# Recognition of a Linum Bet v I domain protein by a minibinder

The target is a Bet v I/Major latex protein domain-containing protein from Linum.

Target sequence: MGVHVYTEENTSPVSPSRLFKALIGDSETLVPKLFPQLVKSISVVQGDGGVGTIRLITFQQWVSSKNVKTRIDALDVEKFAYKYTLLEGDLLYKEKMESISYEVVFVPGGDGGTIRKTKTTYETKGDEPPSENERNKGKVTATAMLKVVEGYMQQNPYVYV

Starting binder sequence: SHVKKAVIQIKILLIVFKFVVIEYKEKYKDPERVAKIKRVEELIDEAISLVKQIEASKSLKEQERLLAEVQAVVAEIMEILKQLQ

Folding the sequences together gives this model.
Amino acid sequence: MGVHVYTEENTSPVSPSRLFKALIGDSETLVPKLFPQLVKSISVVQGDGGVGTIRLITFQQWVSSKNVKTRIDALDVEKFAYKYTLLEGDLLYKEKMESISYEVVFVPGGDGGTIRKTKTTYETKGDEPPSENERNKGKVTATAMLKVVEGYMQQNPYVYV
Amino acid sequence: SHVKKAVIQIKILLIVFKFVVIEYKEKYKDPERVAKIKRVEELIDEAISLVKQIEASKSLKEQERLLAEVQAVVAEIMEILKQLQ
């Protein structure tokens, strides 16, 4: 069993508090609204939105990926920080992972914006790290998600203030 | 505007389509599915071209016409991807 840690950063002109509220506080409503052709629903299958909450992300039929379950492991609303673990999803099966967890924090960037810092921890069944190809898919997808939410919030400057 | 919002959403769908295509090319080797995957790749290229035309156009009427075209292409892509499952 191995442990592999990767970090990445993304920037946005939207403030840390607005991004945190949108992406962490209201994703069950916002994500299906903004991505109806991709995401069919996000539902809370256990918990109340706090630590221990399990969410099920259901994709539209055309999407090849299996549905995703996540569990909130930590939540710090004052620091705009959030940790969650992937419980179900294609990445666990393809990469033969024991677990994949994510730590995200939204910190101030320039001019009122945000730097989103993500630390991804892979626990692997063997010693080999996760493939770069699969890691890059996650990176591109996370960046795309951020840009769509950012565009929505720039067109709607008073939401999530 | 509604055109700009729709274009942003289409660009995101095109990114996801490319990842699905990569996955299916690795998974499926039978001629019928390979042909459908190739058709999806052609439709993705067509959608990208239409998006570029929307972004270059100064006429709202032309932008809306092109938007309808790319939305139809996107719908065809999604239908073929459902058939591949």

All structures and binding outcomes here are computed predictions, untested by experiment.

## The surface around target Trp62

The first design carries Leu13→Lys, with a predicted loss in complex formation relative to the parent sequence, the best binder so far. Leu13, on binder helix 1, rests against target Gln37 and Trp62. The variant has no reliable pose, but a charge plausibly suits the tryptophan's surroundings poorly. Leu13 stays.

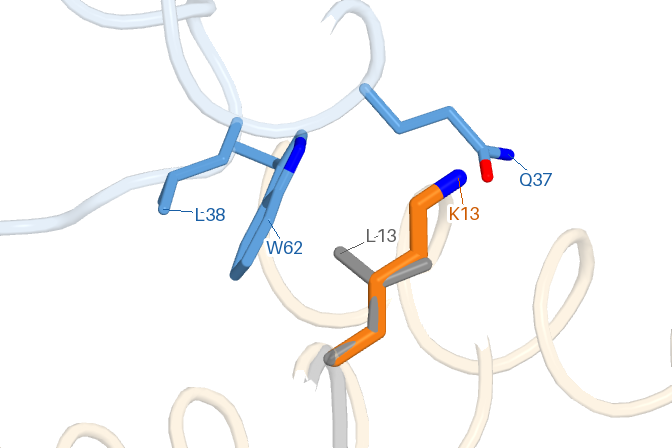
Leu13→Lys overlaid on the parent pose near target Gln37, Leu38 and Trp62, with the old side chain gray, the new orange and target residues blue. Only one of the repeated predictions is pictured each time, with dashes for its possible hydrogen bonds; only those that persist from model to model count as bonds in the text.

Val16→Asp sends predicted affinity sharply down. Binder Val16, one turn further along, also touches target Trp62. Aspartate cannot be placed with confidence, though the cost of burying a carboxylate is a likely explanation. Valine is retained.

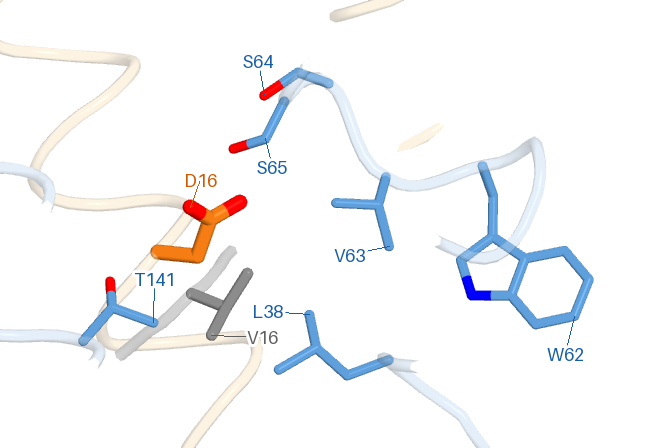
Val16→Asp near target Leu38, Trp62 and Thr141.

With Gln85→Phe, the modelled complex is likely looser than the parent's. Gln85, the binder's last residue, lies against target Gln61 and hydrogen-bonds to its backbone. The variant's geometry is uncertain, but a phenyl ring cannot offer such a bond. The substitution is dropped.

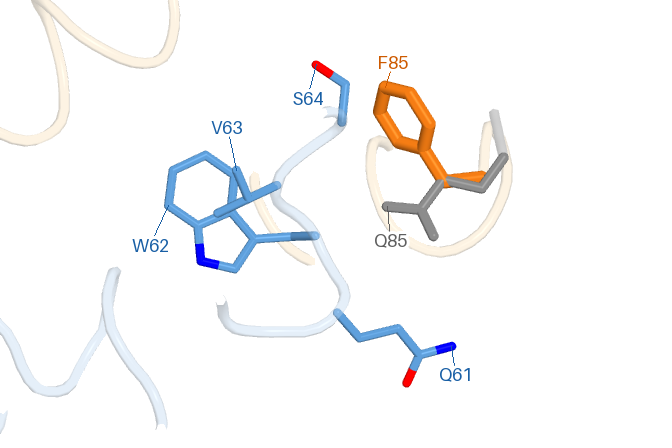
Gln85→Phe overlaid on the parent pose beside target Gln61 to Ser64.

Judged against the parent, a design pairing Phe17→Tyr with Glu23→Lys has a far looser predicted hold. Binder Phe17 touches target Trp62, while Glu23 hydrogen-bonds to target Ser64 and forms a salt bridge with Lys94, despite nearby Asp90. Charge reversal may upset that pairing, but no dependable pose emerges and neither substitution is isolated. Both are dropped.

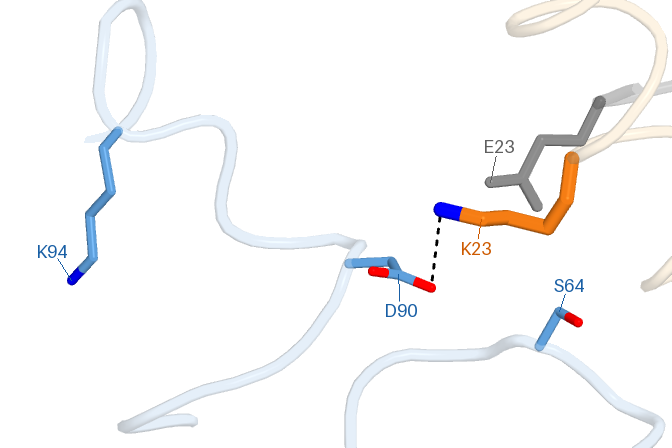
Glu23→Lys near target Ser64, Asp90 and Lys94.

## Helix 1 and the binder's termini

Predicted binding after Lys5→Leu is, tentatively, much improved. Binder Lys5 lies against target Gln155, whereas leucine meets Tyr152, whose ring probably favors a nonpolar neighbor. Binder Lys4, Ile8 and Val16 also gain contacts with target Gln155, Gly151 and Val140, respectively. This design becomes the parent sequence.

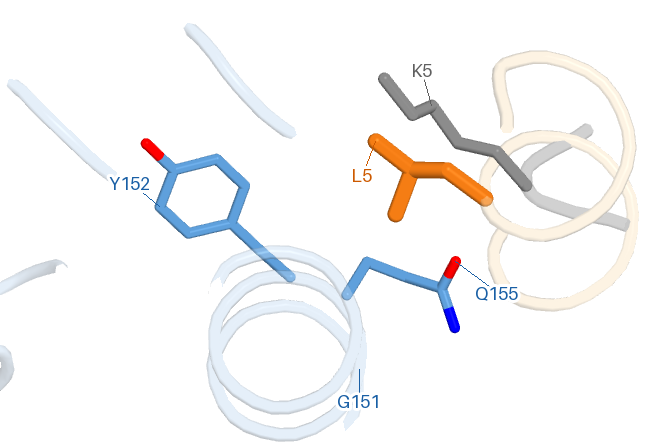
Lys5→Leu beside target Gly151, Tyr152 and Gln155.

The computed consequence of Leu13→Phe is a large loss in complex formation. The ring keeps target Gln37 and Trp62 but exchanges Phe35 for Leu38, and contacts shift along helix 1. Hydrophobicity alone seems insufficient here, so Leu13 stays.

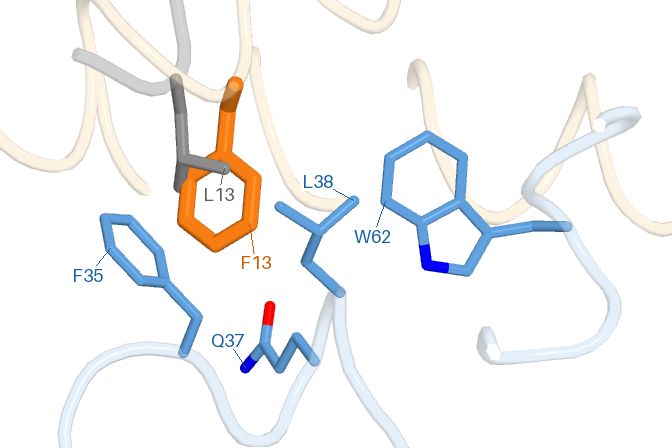
Leu13→Phe among target Phe35, Gln37, Leu38 and Trp62.

Gln85→Asn moves predicted affinity up. In this parent, glutamine hydrogen-bonds to the target backbone at Gln61 and Trp62; asparagine bonds at Gln61 and Val63. The shorter amide may match this loop better, and it joins Leu5 in the parent sequence.

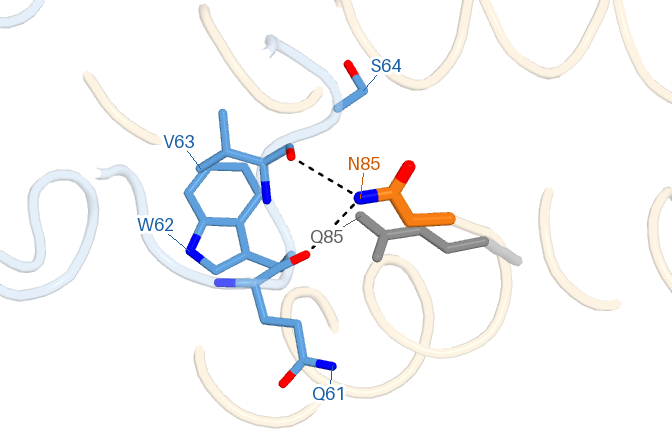
Gln85→Asn beside target Gln61, Trp62 and Val63.

The complex bearing Glu23→His is expected to be far looser than the parent's. Binder Glu23 here hydrogen-bonds to target Ser64 and forms a salt bridge with Lys137. Histidine only grazes Ser64, and losing both polar interactions probably explains the decline. Glutamate remains.

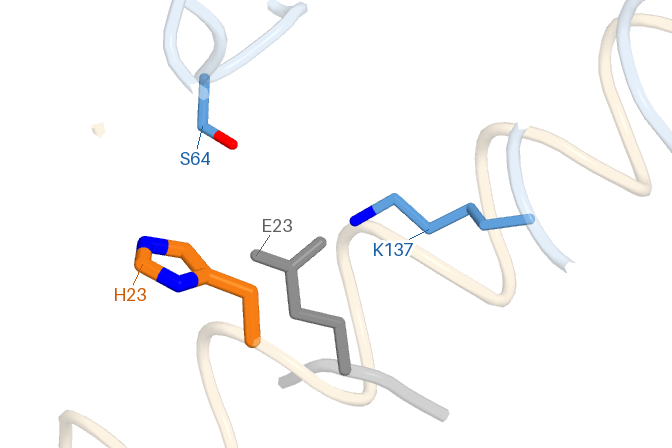
Glu23→His near target Ser64 and Lys137.

Compared with the parent, the design with Ser1→Leu and Lys4→Tyr has a much weaker predicted grip. Binder position 1 scarcely reaches target Gln155 in either form, and tyrosine largely gives up Lys4's contact with it. Packing also shifts further along helix 1, but these changes do not clearly explain so large a loss. Neither substitution is kept.

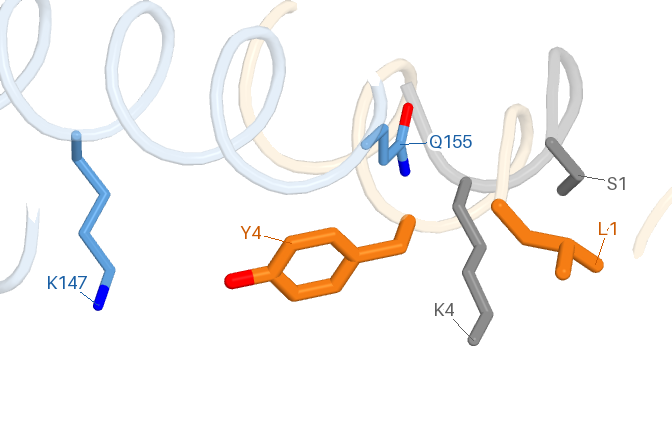
Ser1→Leu and Lys4→Tyr with target Lys147 and Gln155.

## Target loops and the helix bearing Val140

After Leu13→Thr, predicted binding is tentatively reduced. Threonine retains target Gln37 and Trp62 and adds a hydrogen bond to Gln37, but no longer reaches Phe35. The bond apparently fails to repay the loss of nonpolar surface, and the parent stands.

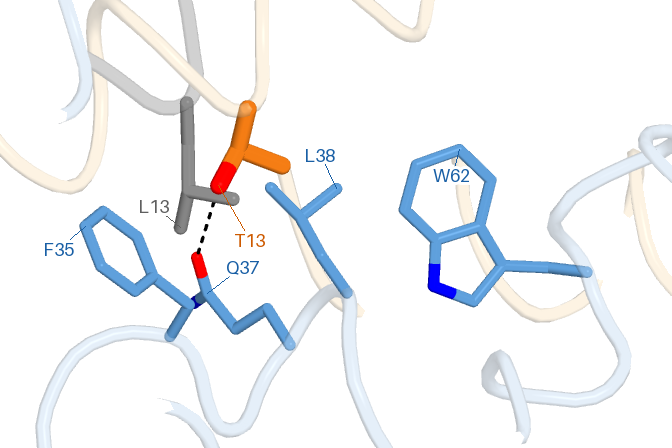
Leu13→Thr among target Phe35, Gln37 and Trp62.

Together, Phe19→Leu and Asn85→Leu bring a large predicted loss in complex formation. Binder position 19 touches target Val140 either way. Leu85 rests against target Gln61 without asparagine's backbone hydrogen bonds, making it the likelier cause, although the pair cannot settle this. Both are discarded.

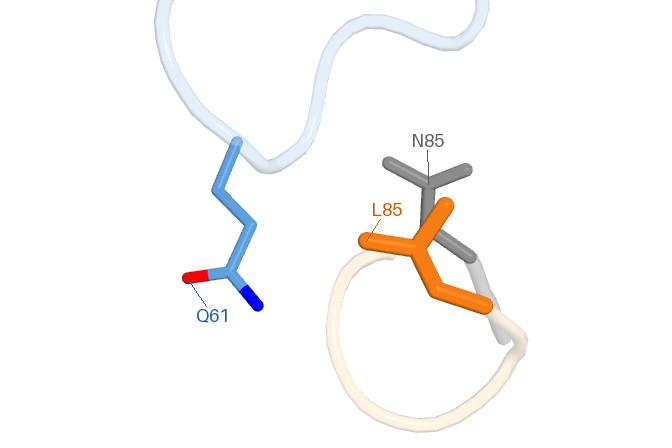
Asn85→Leu near target Gln61, with the parent overlaid on the new pose.

Val16→Tyr drives predicted affinity steeply down. Valine contacts target Trp62 and Val140; tyrosine contacts Leu38, Trp62 and Thr141, hydrogen-bonding to the last. Meanwhile, binder Ile12 loses target Lys147 and binder Leu13 loses Phe35. The bulky, polar-tipped ring may seat the helix less well despite its new contacts. Val16 stays.

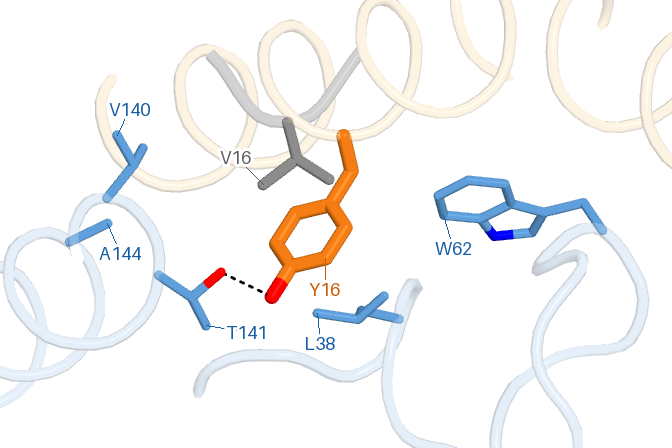
Val16→Tyr among target Leu38, Trp62, Val140 and Thr141.

With Asn85→Met, the computed complex is likely looser than the parent's. Methionine leans on target Gln61 but forfeits the hydrogen bonds to the Gln61 and Val63 backbone. As a lone substitution, it supports the inference that this loop prefers a polar partner. Asparagine is retained.

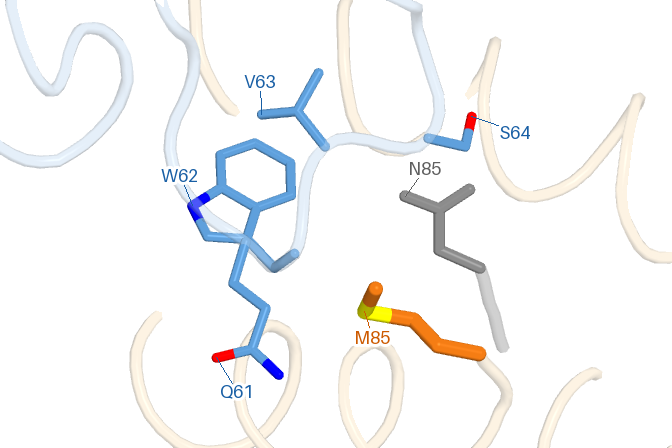
Asn85→Met beside target Gln61 to Ser64.

## The central face of helix 1 and its flanks

Judged against the parent, the design combining Ile12→Val and Val20→Gln has a firmer predicted hold. Val12 keeps target Phe35 and Ala144 while trading Lys147 and Val148 for Met145. Where Val20 only touches target Ser64, Gln20 lies along Trp62, Val63 and Ser64, hydrogen-bonding to the Trp62 and Ser64 backbone and to the serine side chain. That network is a plausible cause, but neither substitution is tested alone. Both enter the parent sequence.

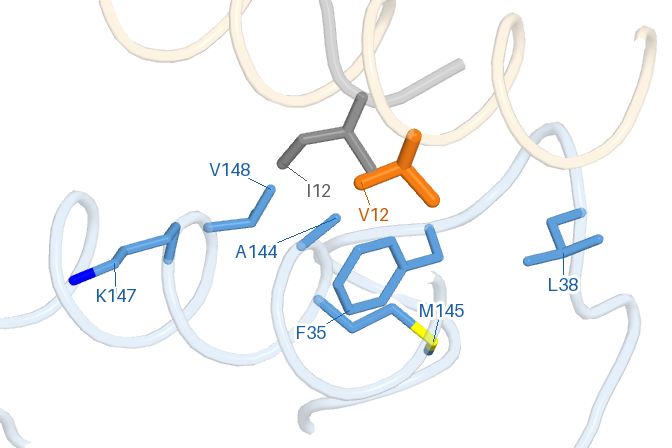
Ile12→Val among target Phe35, Ala144, Met145, Lys147 and Val148.

Modelled binding after Leu13→Tyr with Phe19→Asn appears unchanged. Tyr13 keeps target Gln37 and exchanges Trp62 for Leu38, while Asn19 gives up target Lys137 and just brushes Thr141. The contacts do not explain why tyrosine is tolerated where phenylalanine was not; both the parent and the accompanying substitution differ. Neither change is carried forward.

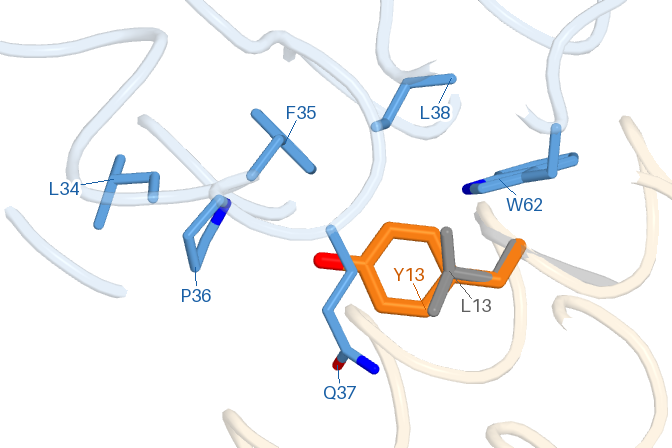
Leu13→Tyr near target Phe35, Gln37, Leu38 and Trp62.

Phe17→Tyr alone makes no appreciable difference to predicted complex formation. Either ring lies against target Trp62, so the hydroxyl seems tolerated. This points to Glu23→Lys as the source of the earlier paired loss, although the parent has since changed. Phe17 remains.

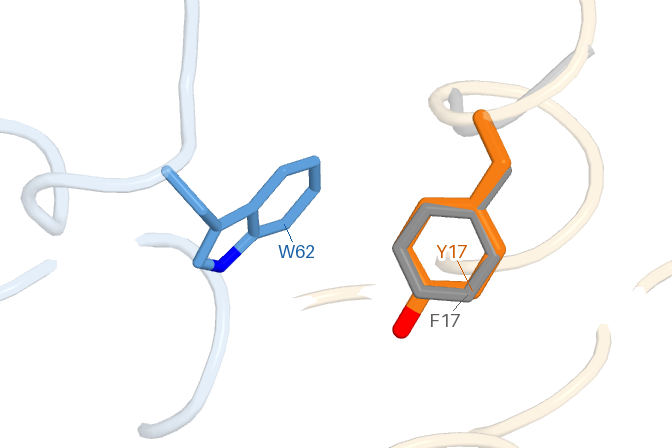
Phe17→Tyr beside target Trp62.

Ile8→Leu with Leu81→Tyr leaves predicted affinity flat. Leu8 keeps target Val148 and adds Lys147, and Tyr81, on binder helix 3, preserves the contact with target Trp62. Binder Asn85 shifts a backbone hydrogen bond from target Val63 to Trp62, and binder Lys82 loses its bond to Gln61. The preserved packing may explain the even result, and the parent stands.

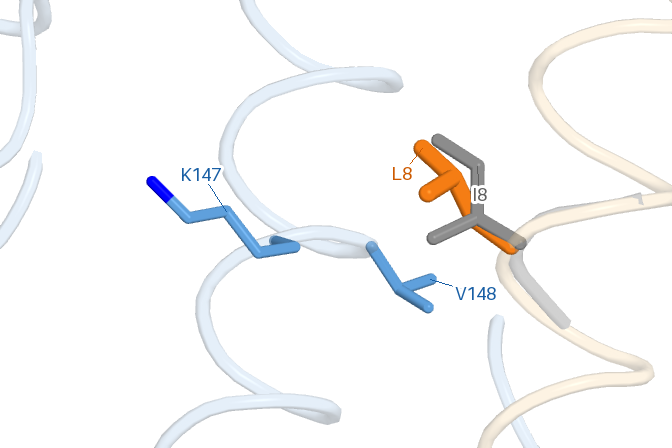
Ile8→Leu beside target Lys147 and Val148.

The complex bearing only Phe19→Asn is predicted to be about as tight as the parent's. Phenylalanine touches target Lys137, whereas asparagine touches Val140, with some contacts rearranged earlier in helix 1. An aromatic ring seems dispensable here in this parent. The substitution is not adopted.

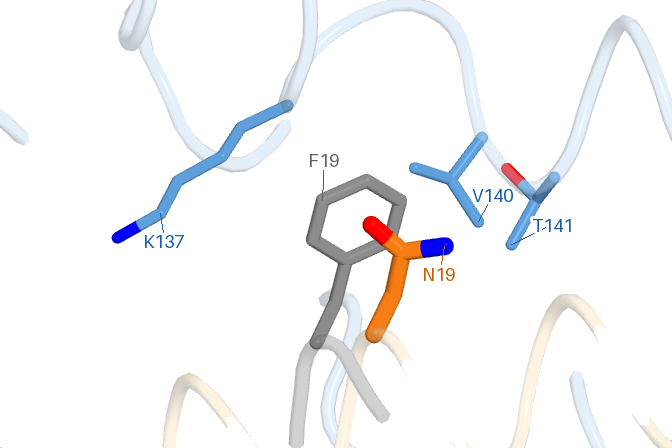
Phe19→Asn near target Lys137, Val140 and Thr141.

## The interface as a whole

The best design carries Lys5→Leu, Ile12→Val, Val20→Gln and Gln85→Asn, and is predicted to bind far better than the starting sequence.

Final binder sequence: SHVKLAVIQIKVLLIVFKFQVIEYKEKYKDPERVAKIKRVEELIDEAISLVKQIEASKSLKEQERLLAEVQAVVAEIMEILKQLN

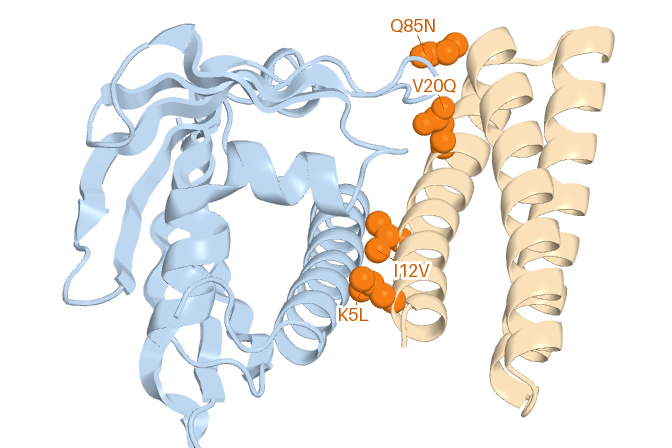
The final complex, with the target pale blue, the binder pale orange and side chains that differ from the start as orange spheres.

The predictions favor an aliphatic face on binder helix 1: leucine at 5 against target Val148, Gly151 and Tyr152, a branched residue at 12 against Phe35 and Ala144, leucine at 13 against Gln37 and Trp62, and compact valine at 16. Binder Phe17, Met78, Leu81 and Lys82 complete the surroundings of target Trp62.

Along the target's Gln61 to Ser64 loop, they also favor hydrogen-bonding partners on the binder: asparagine at 85, glutamate at 23, and glutamine at 20, the last supported only together with Val12. Binder positions 17 and 19 allow some variation, as do 8 and 81 when changed as a pair.

They disfavor aspartate or tyrosine at binder position 16, hydrophobic replacements at 85, removal of the acid at 23, and Leu1 combined with Tyr4. At 13, lysine, threonine and phenylalanine all fare worse than leucine, although tyrosine is tolerated in one setting. At both 13 and 16, a new hydrogen bond is no assurance of better predicted binding.